# Substitutions in a nanobody against the LPP20 lipoprotein

The target was the LPP20 lipoprotein from Alistipes.

Target sequence: MKKMLYWTGVLTLTILFASCSSSRKASKSTPVTPGEIEVTIPLGGPEYQSDAEYWRAVQTGTSKDMSMAKKVAMQNARQDLAATVQHEVKAVIENYGQNAAVGAKNENEALYQEMARTVINQQMNGVELVGEKLFRLEDGSYRYHVCLQMSRESLGAGLSDALSNDDRLKLEFDKAQFKKVFDEEMARFAEQK

Starting nanobody, numbered sequentially rather than by an antibody scheme: QVQLVESGGGSVQAGGSLRLSCAASGKVGIILKAGWFRQAPGKEREGVAALRNVDGKTYYADSVKGRFTVSLDNAKNTVYLQMNSLKPEDTALYYCAATEIVRGLGGIFEGFDYWGQGTQVTVSA

Every structure and binding outcome here came from prediction, not measurement.

Mutant 1. The substitution was leucine 32 to alanine, in the binder's CDR1 loop, where Leu32 had rested against the target's strand residues Glu132, Lys133 and Leu134. Predicted affinity fell sharply, and the mutant could not be placed on the target with confidence. Alanine's single methyl group probably could not fill the space that leucine had occupied. The starting sequence remained the working design.

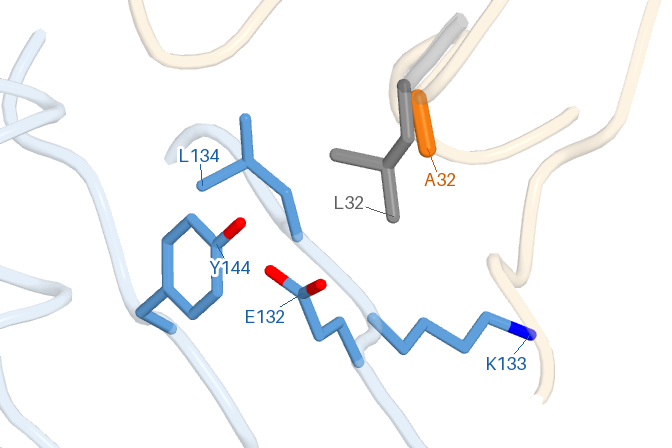
Leucine 32 to alanine, with the old side chain in gray, the new one in orange, and target Glu132, Lys133, Leu134 and Tyr144 in blue. Throughout, dashed lines are the polar contacts of just the one model drawn; the text goes by what most predictions agree on, which may be fewer bonds.

Mutant 2. Three substitutions came together: glycine 29 to aspartate and isoleucine 30 to valine in CDR1, and arginine 52 to lysine in CDR2. Of these, only Ile30 had made steady contact, lying against target Leu134, Phe135, Arg136 and Tyr142. The predicted effect was positive, and all three entered the working design. The binder shifted its position, with Asp29 packing against target Lys133 and Phe135 and forming a salt bridge to that lysine. Val30 kept Leu134 and Phe135, while Lys52 had no consistent partner. The new charge pair was a plausible cause, but this mutant alone could not separate the three changes.

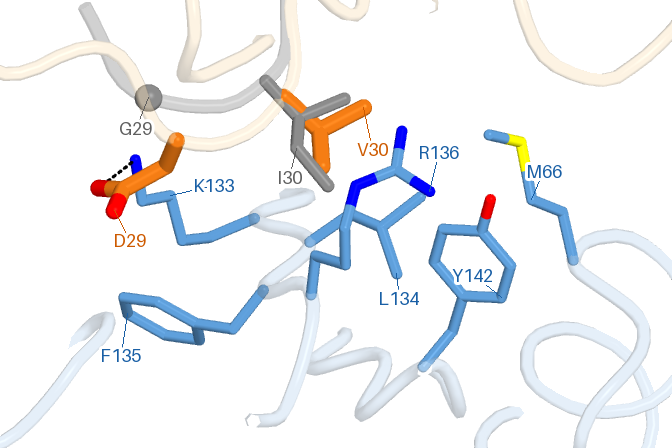
Isoleucine 30 to valine and glycine 29 to aspartate, with target Lys133 through Arg136 and Tyr142.

Mutant 3. Changing aspartate 29 to glycine removed the side chain that had paired with target Lys133 and leaned on Phe135. Predicted affinity fell, so the working design kept its aspartate. Gly29 made no lasting contact. Because the binder's Val30 and Lys52 stayed in place, this reversal isolated a contribution from Asp29, probably through its charge and packing.

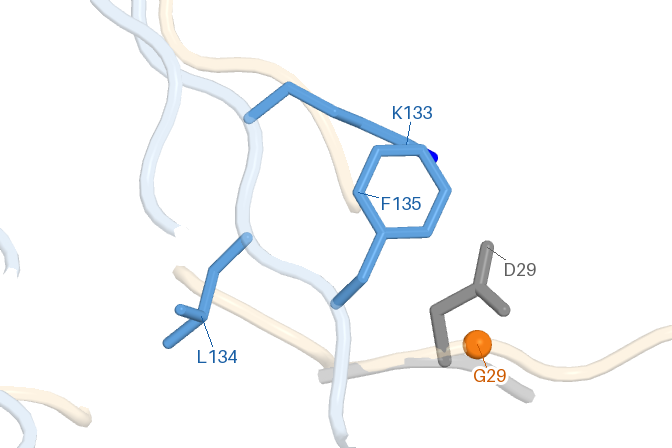
Aspartate 29 to glycine, beside target Lys133, Leu134 and Phe135.

Mutant 4. In CDR3, glycine 104 to alanine altered a residue whose backbone had hydrogen-bonded to the backbone of target Val130. The predicted effect was strongly negative, and no reliable binding arrangement emerged. Glycine fits tight spaces and adopts backbone angles that other residues resist, so the added methyl may have crowded or reshaped the loop. Gly104 was kept.

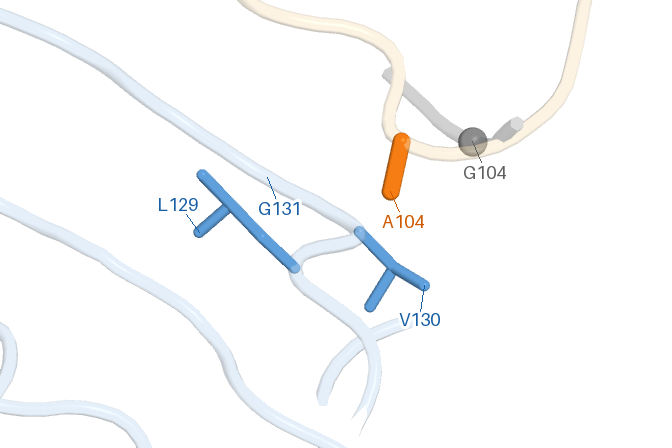
Glycine 104 to alanine, overlaid on the earlier pose, with target Leu129, Val130 and Gly131.

Mutant 5. Leucine 32 to tyrosine put an aromatic ring where the binder had met target Glu132, Lys133 and Leu134. Predicted affinity fell steeply, leaving the binder's position uncertain, and the substitution was discarded. Taken with alanine, this suggested a site of fairly definite size, which a small side chain underfilled and a large, rigid one overfilled.

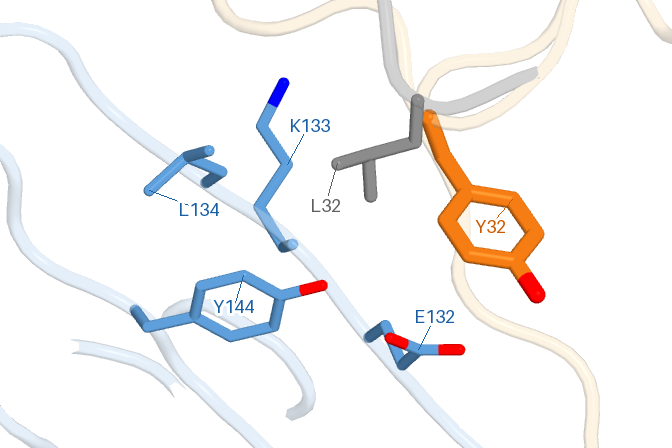
Leucine 32 to tyrosine, overlaid on the earlier pose, with target Glu132, Lys133, Leu134 and Tyr144.

Mutant 6. Aspartate 29 to glutamine exchanged the acid that had engaged target Lys133 and Phe135 for a longer, neutral amide. The result was a large fall in predicted affinity. Gln29 only grazed target Leu134, Phe135 and Arg136, and the salt bridge was gone. Polarity alone apparently could not replace a negative charge beside the lysine, and Asp29 stayed.

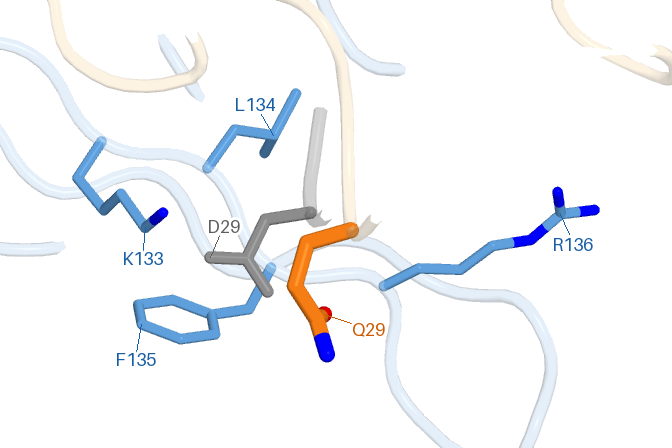
Aspartate 29 to glutamine, with target Lys133 through Arg136.

Mutant 7. The binder's Val30 had sat against target Leu134 and Phe135, and valine 30 to phenylalanine enlarged it considerably. The predicted effect was large and negative, with no dependable model of the complex. Although those neighbours were hydrophobic, there was probably too little room for a ring. The working design retained valine.

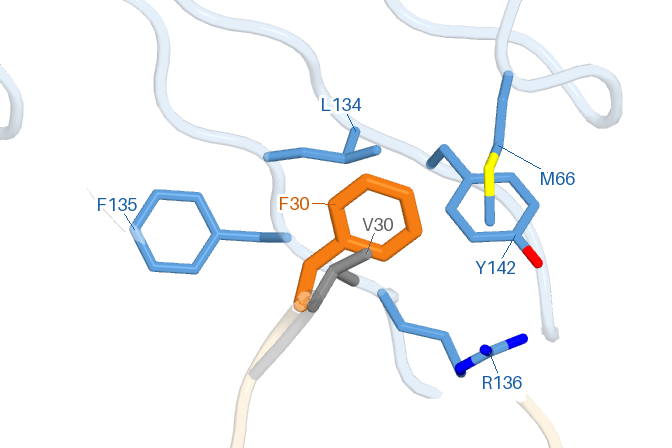
Valine 30 to phenylalanine, overlaid on the earlier pose, with target Met66, Leu134, Phe135, Arg136 and Tyr142.

Mutant 8. Isoleucine 101 to asparagine changed a CDR3 residue that had lain against target Lys133. Predicted affinity fell far below that of the working design, which kept Ile101, and the mutant had no convincing placement. Lysine carries a hydrocarbon stem beneath its charged tip, and isoleucine may have covered that stem or supported its own loop better than a polar amide could.

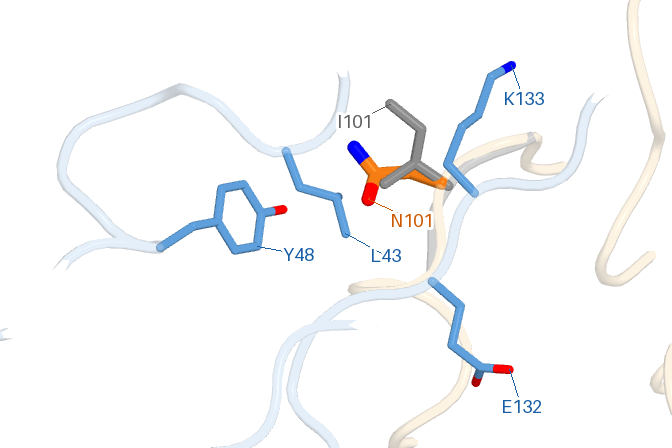
Isoleucine 101 to asparagine, overlaid on the earlier pose, with target Leu43, Tyr48, Glu132 and Lys133.

Mutant 9. In CDR2, valine 54 to threonine replaced a methyl with a hydroxyl on a side chain nestled against target Met66 and Tyr144. Predicted affinity fell sharply, and the complex could not be modelled with confidence. Since the two residues have nearly the same shape, the likely problem was burying a polar group against a largely nonpolar patch. Val54 remained.

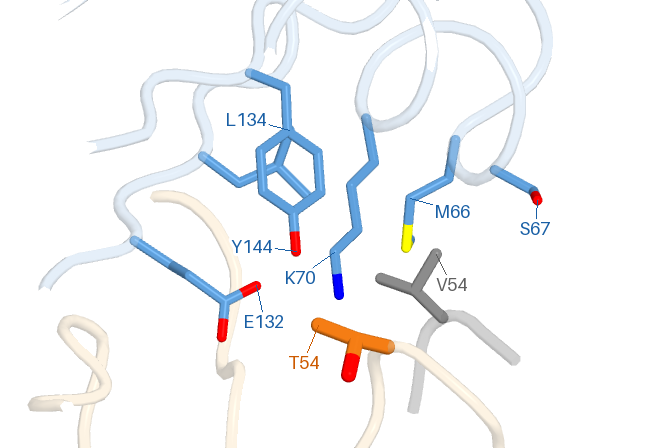
Valine 54 to threonine, with target residues including Met66, Ser67 and Tyr144.

Mutant 10. Aspartate 29 to leucine placed a hydrocarbon where the acid had contacted target Lys133 and Phe135. The predicted effect was strongly negative, and the mutant was set aside. Leu29 found no stable contact, even with the phenylalanine. It seemed to give up the salt bridge without gaining any packing in return.

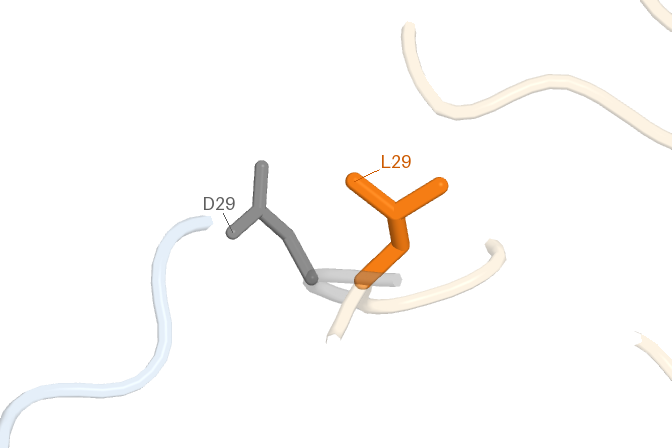
Aspartate 29 to leucine, with the earlier binder overlaid on the new pose and no target residue near enough to draw.

Mutant 11. Valine 102 to asparagine altered a CDR3 residue that had both packed against target Glu132 and hydrogen-bonded to it, backbone to backbone. Predicted affinity fell, and the working design was unchanged. Asn102 preserved both interactions and added a hydrogen bond to Glu132, but binder Leu32 lost its packing with target Lys133, as did binder Leu105 with target Val130. The extra bond probably did not repay the cost of stripping water from the amide and disturbing nearby contacts.

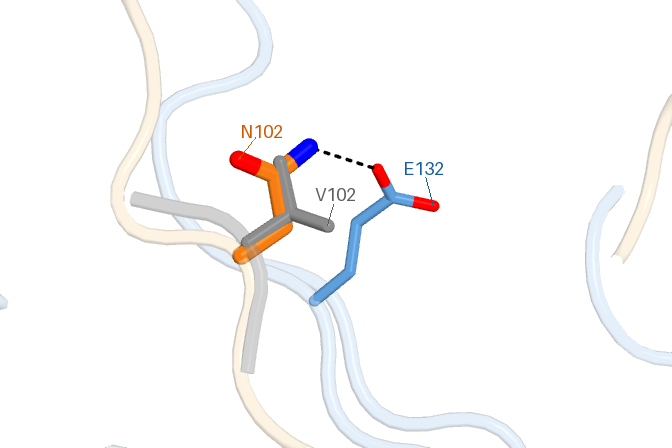
Valine 102 to asparagine, beside target Glu132.

Mutant 12. Valine 54 to asparagine brought an amide to the position that had touched target Met66 and Tyr144. A steep fall in predicted affinity followed, without a trustworthy bound structure, and valine was again retained. As with threonine, the simplest reading was that this patch favored a nonpolar partner.

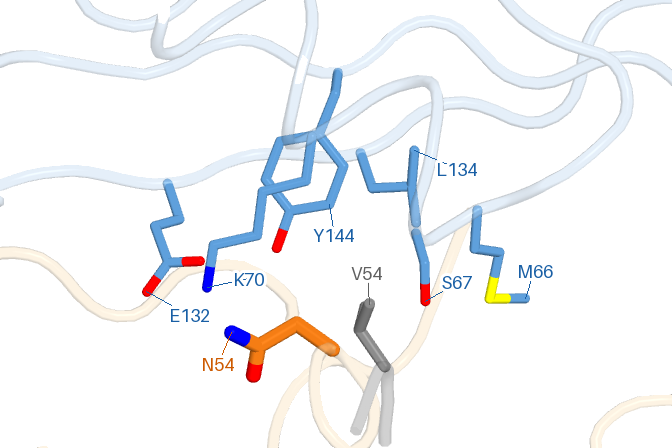
Valine 54 to asparagine, overlaid on the earlier pose, with target residues including Met66, Ser67 and Tyr144.

Mutant 13. Valine 102 to leucine lengthened the side chain of the residue that had packed and shared a backbone hydrogen bond with target Glu132. Predicted affinity rose, and this became the working design. Leu102 maintained both interactions. Further along the loop, Gly104 lost its backbone bond to target Val130, and Leu105 stopped packing against target Glu128 and Val130. The contacts alone did not explain the gain, though leucine may have fitted better along the glutamate's carbon stem.

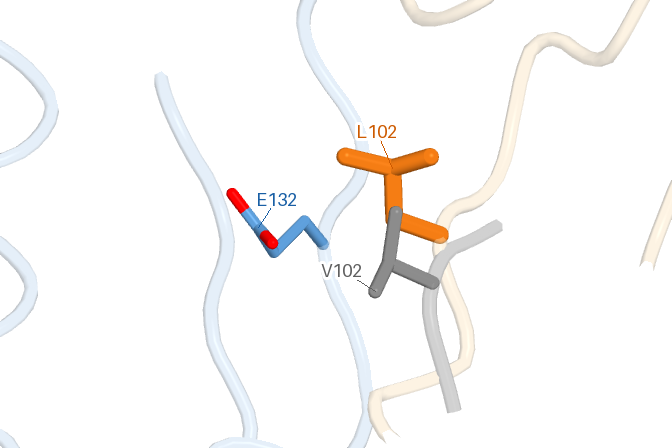
Valine 102 to leucine, beside target Glu132.

Mutant 14. Leucine 102 to isoleucine moved the branch point of the side chain resting on target Glu132. The predicted effect was negative, so Leu102 stayed. Ile102 kept the packing and backbone bond, while binder Ile101, Gly104 and Leu105 regained contacts with target Lys133, Val130 and Glu128, respectively. However, the working design's salt bridge from binder Glu100 to target Lys133 disappeared. Branching next to the backbone, which isoleucine shares with valine, may have set the loop in a less favorable shape.

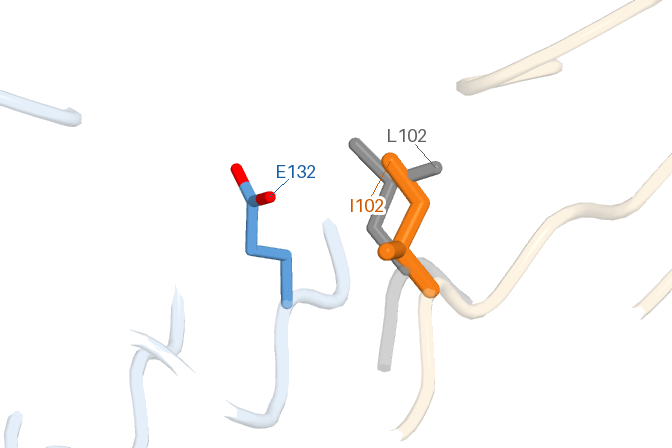
Leucine 102 to isoleucine, beside target Glu132.

Mutant 15. Aspartate 29 to glutamate added a methylene group to the acid that had met target Lys133 and Phe135. Predicted affinity fell, and the substitution was not carried forward. Glu29 still formed the salt bridge and touched Phe135, but no longer packed against the lysine. Length therefore seemed to matter alongside charge, with the shorter acid fitting more snugly.

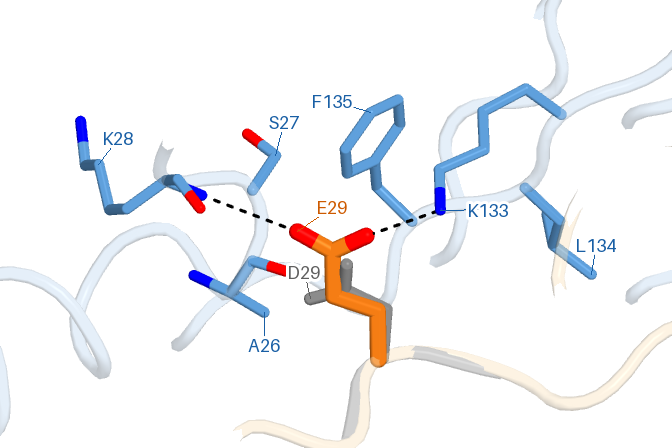
Aspartate 29 to glutamate, with the earlier binder overlaid on the new pose and target residues including Lys133, Leu134 and Phe135.

Mutant 16. With aspartate 29 to methionine, a flexible, uncharged side chain replaced the partner of target Lys133 and Phe135. The predicted effect was negative and large, and Asp29 was retained. Met29 lay against Phe135 and binder Ile101 gained packing with Lys133, but that lysine lost its salt bridges to both position 29 and Glu100 of the binder. Nonpolar contact apparently could not make up for the missing charge pairing.

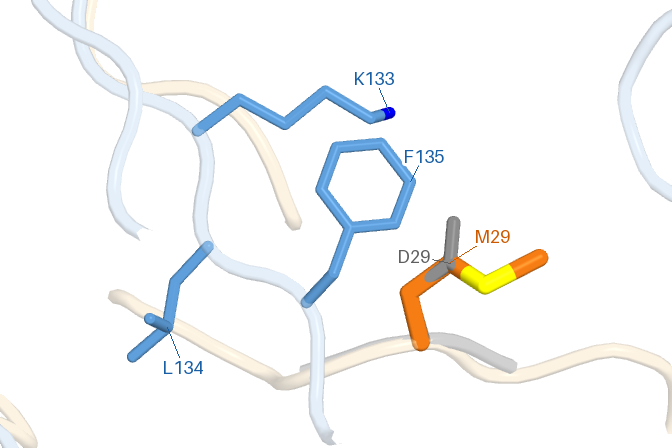
Aspartate 29 to methionine, with target Lys133, Leu134 and Phe135.

Mutant 17. This mutant combined leucine 32 to phenylalanine, asparagine 53 to isoleucine and tyrosine 114 to phenylalanine. Leu32 had covered target Glu132, Lys133 and Leu134, Asn53 in CDR2 had just brushed target Met66, and Tyr114 in CDR3 had made no regular contact. Predicted affinity fell sharply, no clear binding position emerged, and none of the three was kept. Crowding at position 32 would have echoed the tyrosine mutant, but the blame could not be assigned to any one substitution.

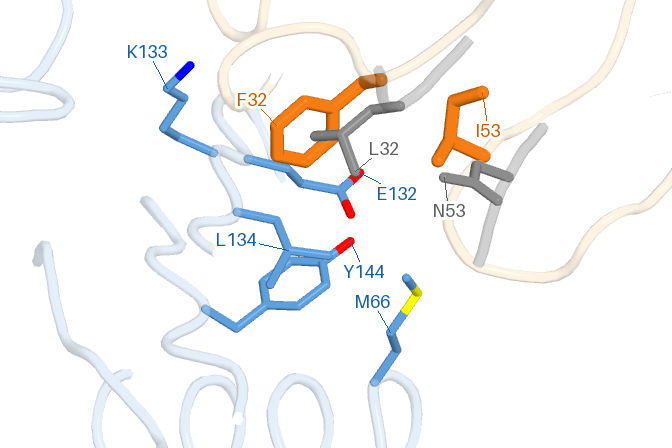
Leucine 32 to phenylalanine and asparagine 53 to isoleucine, overlaid on the earlier pose, with target Met66, Glu132 through Leu134 and Tyr144.

Mutant 18. Leucine 105 to glycine removed a CDR3 side chain that by then only skimmed target Glu128. Predicted affinity rose, and the substitution joined the working design. Gly105 made no persistent contact, so direct interactions did not account for the rise. Shedding an underused hydrophobic group, or letting the loop turn more freely, may have helped.

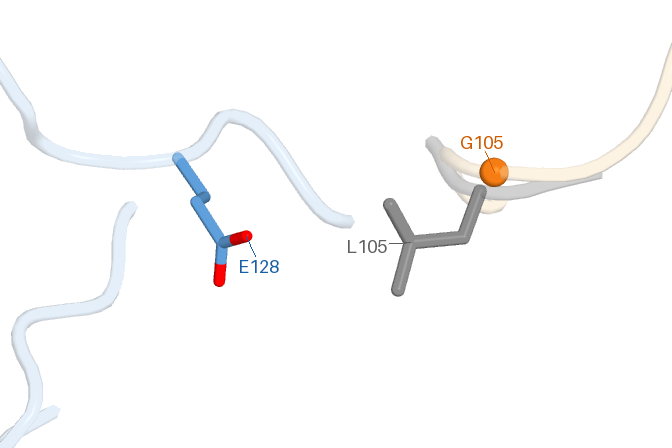
Leucine 105 to glycine, beside target Glu128.

The best design overall was mutant 18, which differed from the start by Asp29, Val30, Lys52, Leu102 and Gly105. Its predicted affinity was far higher than the starting nanobody's, and its interface was modelled with confidence.

Final sequence: QVQLVESGGGSVQAGGSLRLSCAASGKVDVILKAGWFRQAPGKEREGVAALKNVDGKTYYADSVKGRFTVSLDNAKNTVYLQMNSLKPEDTALYYCAATEILRGGGGIFEGFDYWGQGTQVTVSA

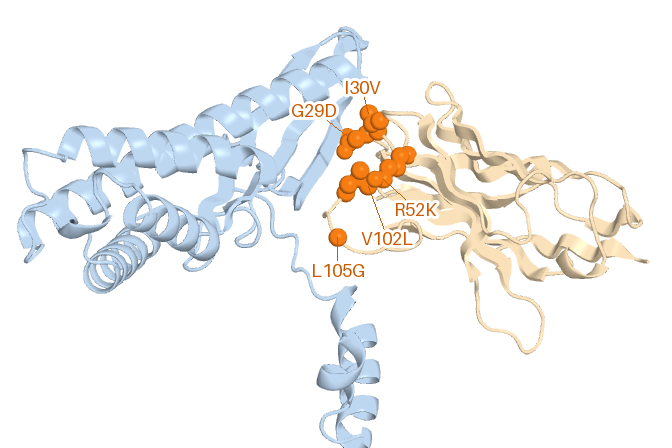
The whole final complex, with the target in pale blue, the binder in pale orange, and side chains that differ from the start as orange spheres.

The predictions favored a binder that gripped the target strand from Glu132 to Arg136. Target Lys133 formed salt bridges with the binder's Asp29 and Glu100, although Glu100 itself was never substituted. Position 29 did best with a short acid: glutamate and glycine were worse, and glutamine, leucine and methionine much worse.

Around those charges, the predictions favored modestly sized aliphatic side chains. In the final model, binder Val30 lay against target Leu134, Phe135, Arg136 and Tyr142, binder Leu32 against target Glu132 through Leu134, and binder Val54 against target Met66, Ser67 and Tyr144. In CDR3, leucine was the preferred residue at 102, where it combined packing with a backbone bond to target Glu132. Ile101 and Gly104 seemed worth keeping, though neither was a steady contact in the final model, while position 105 needed no side chain. The changes to avoid, by these predictions, were aromatic rings at 30 or 32, alanine at 32 or 104, and polar replacements at 54, 101 or 102.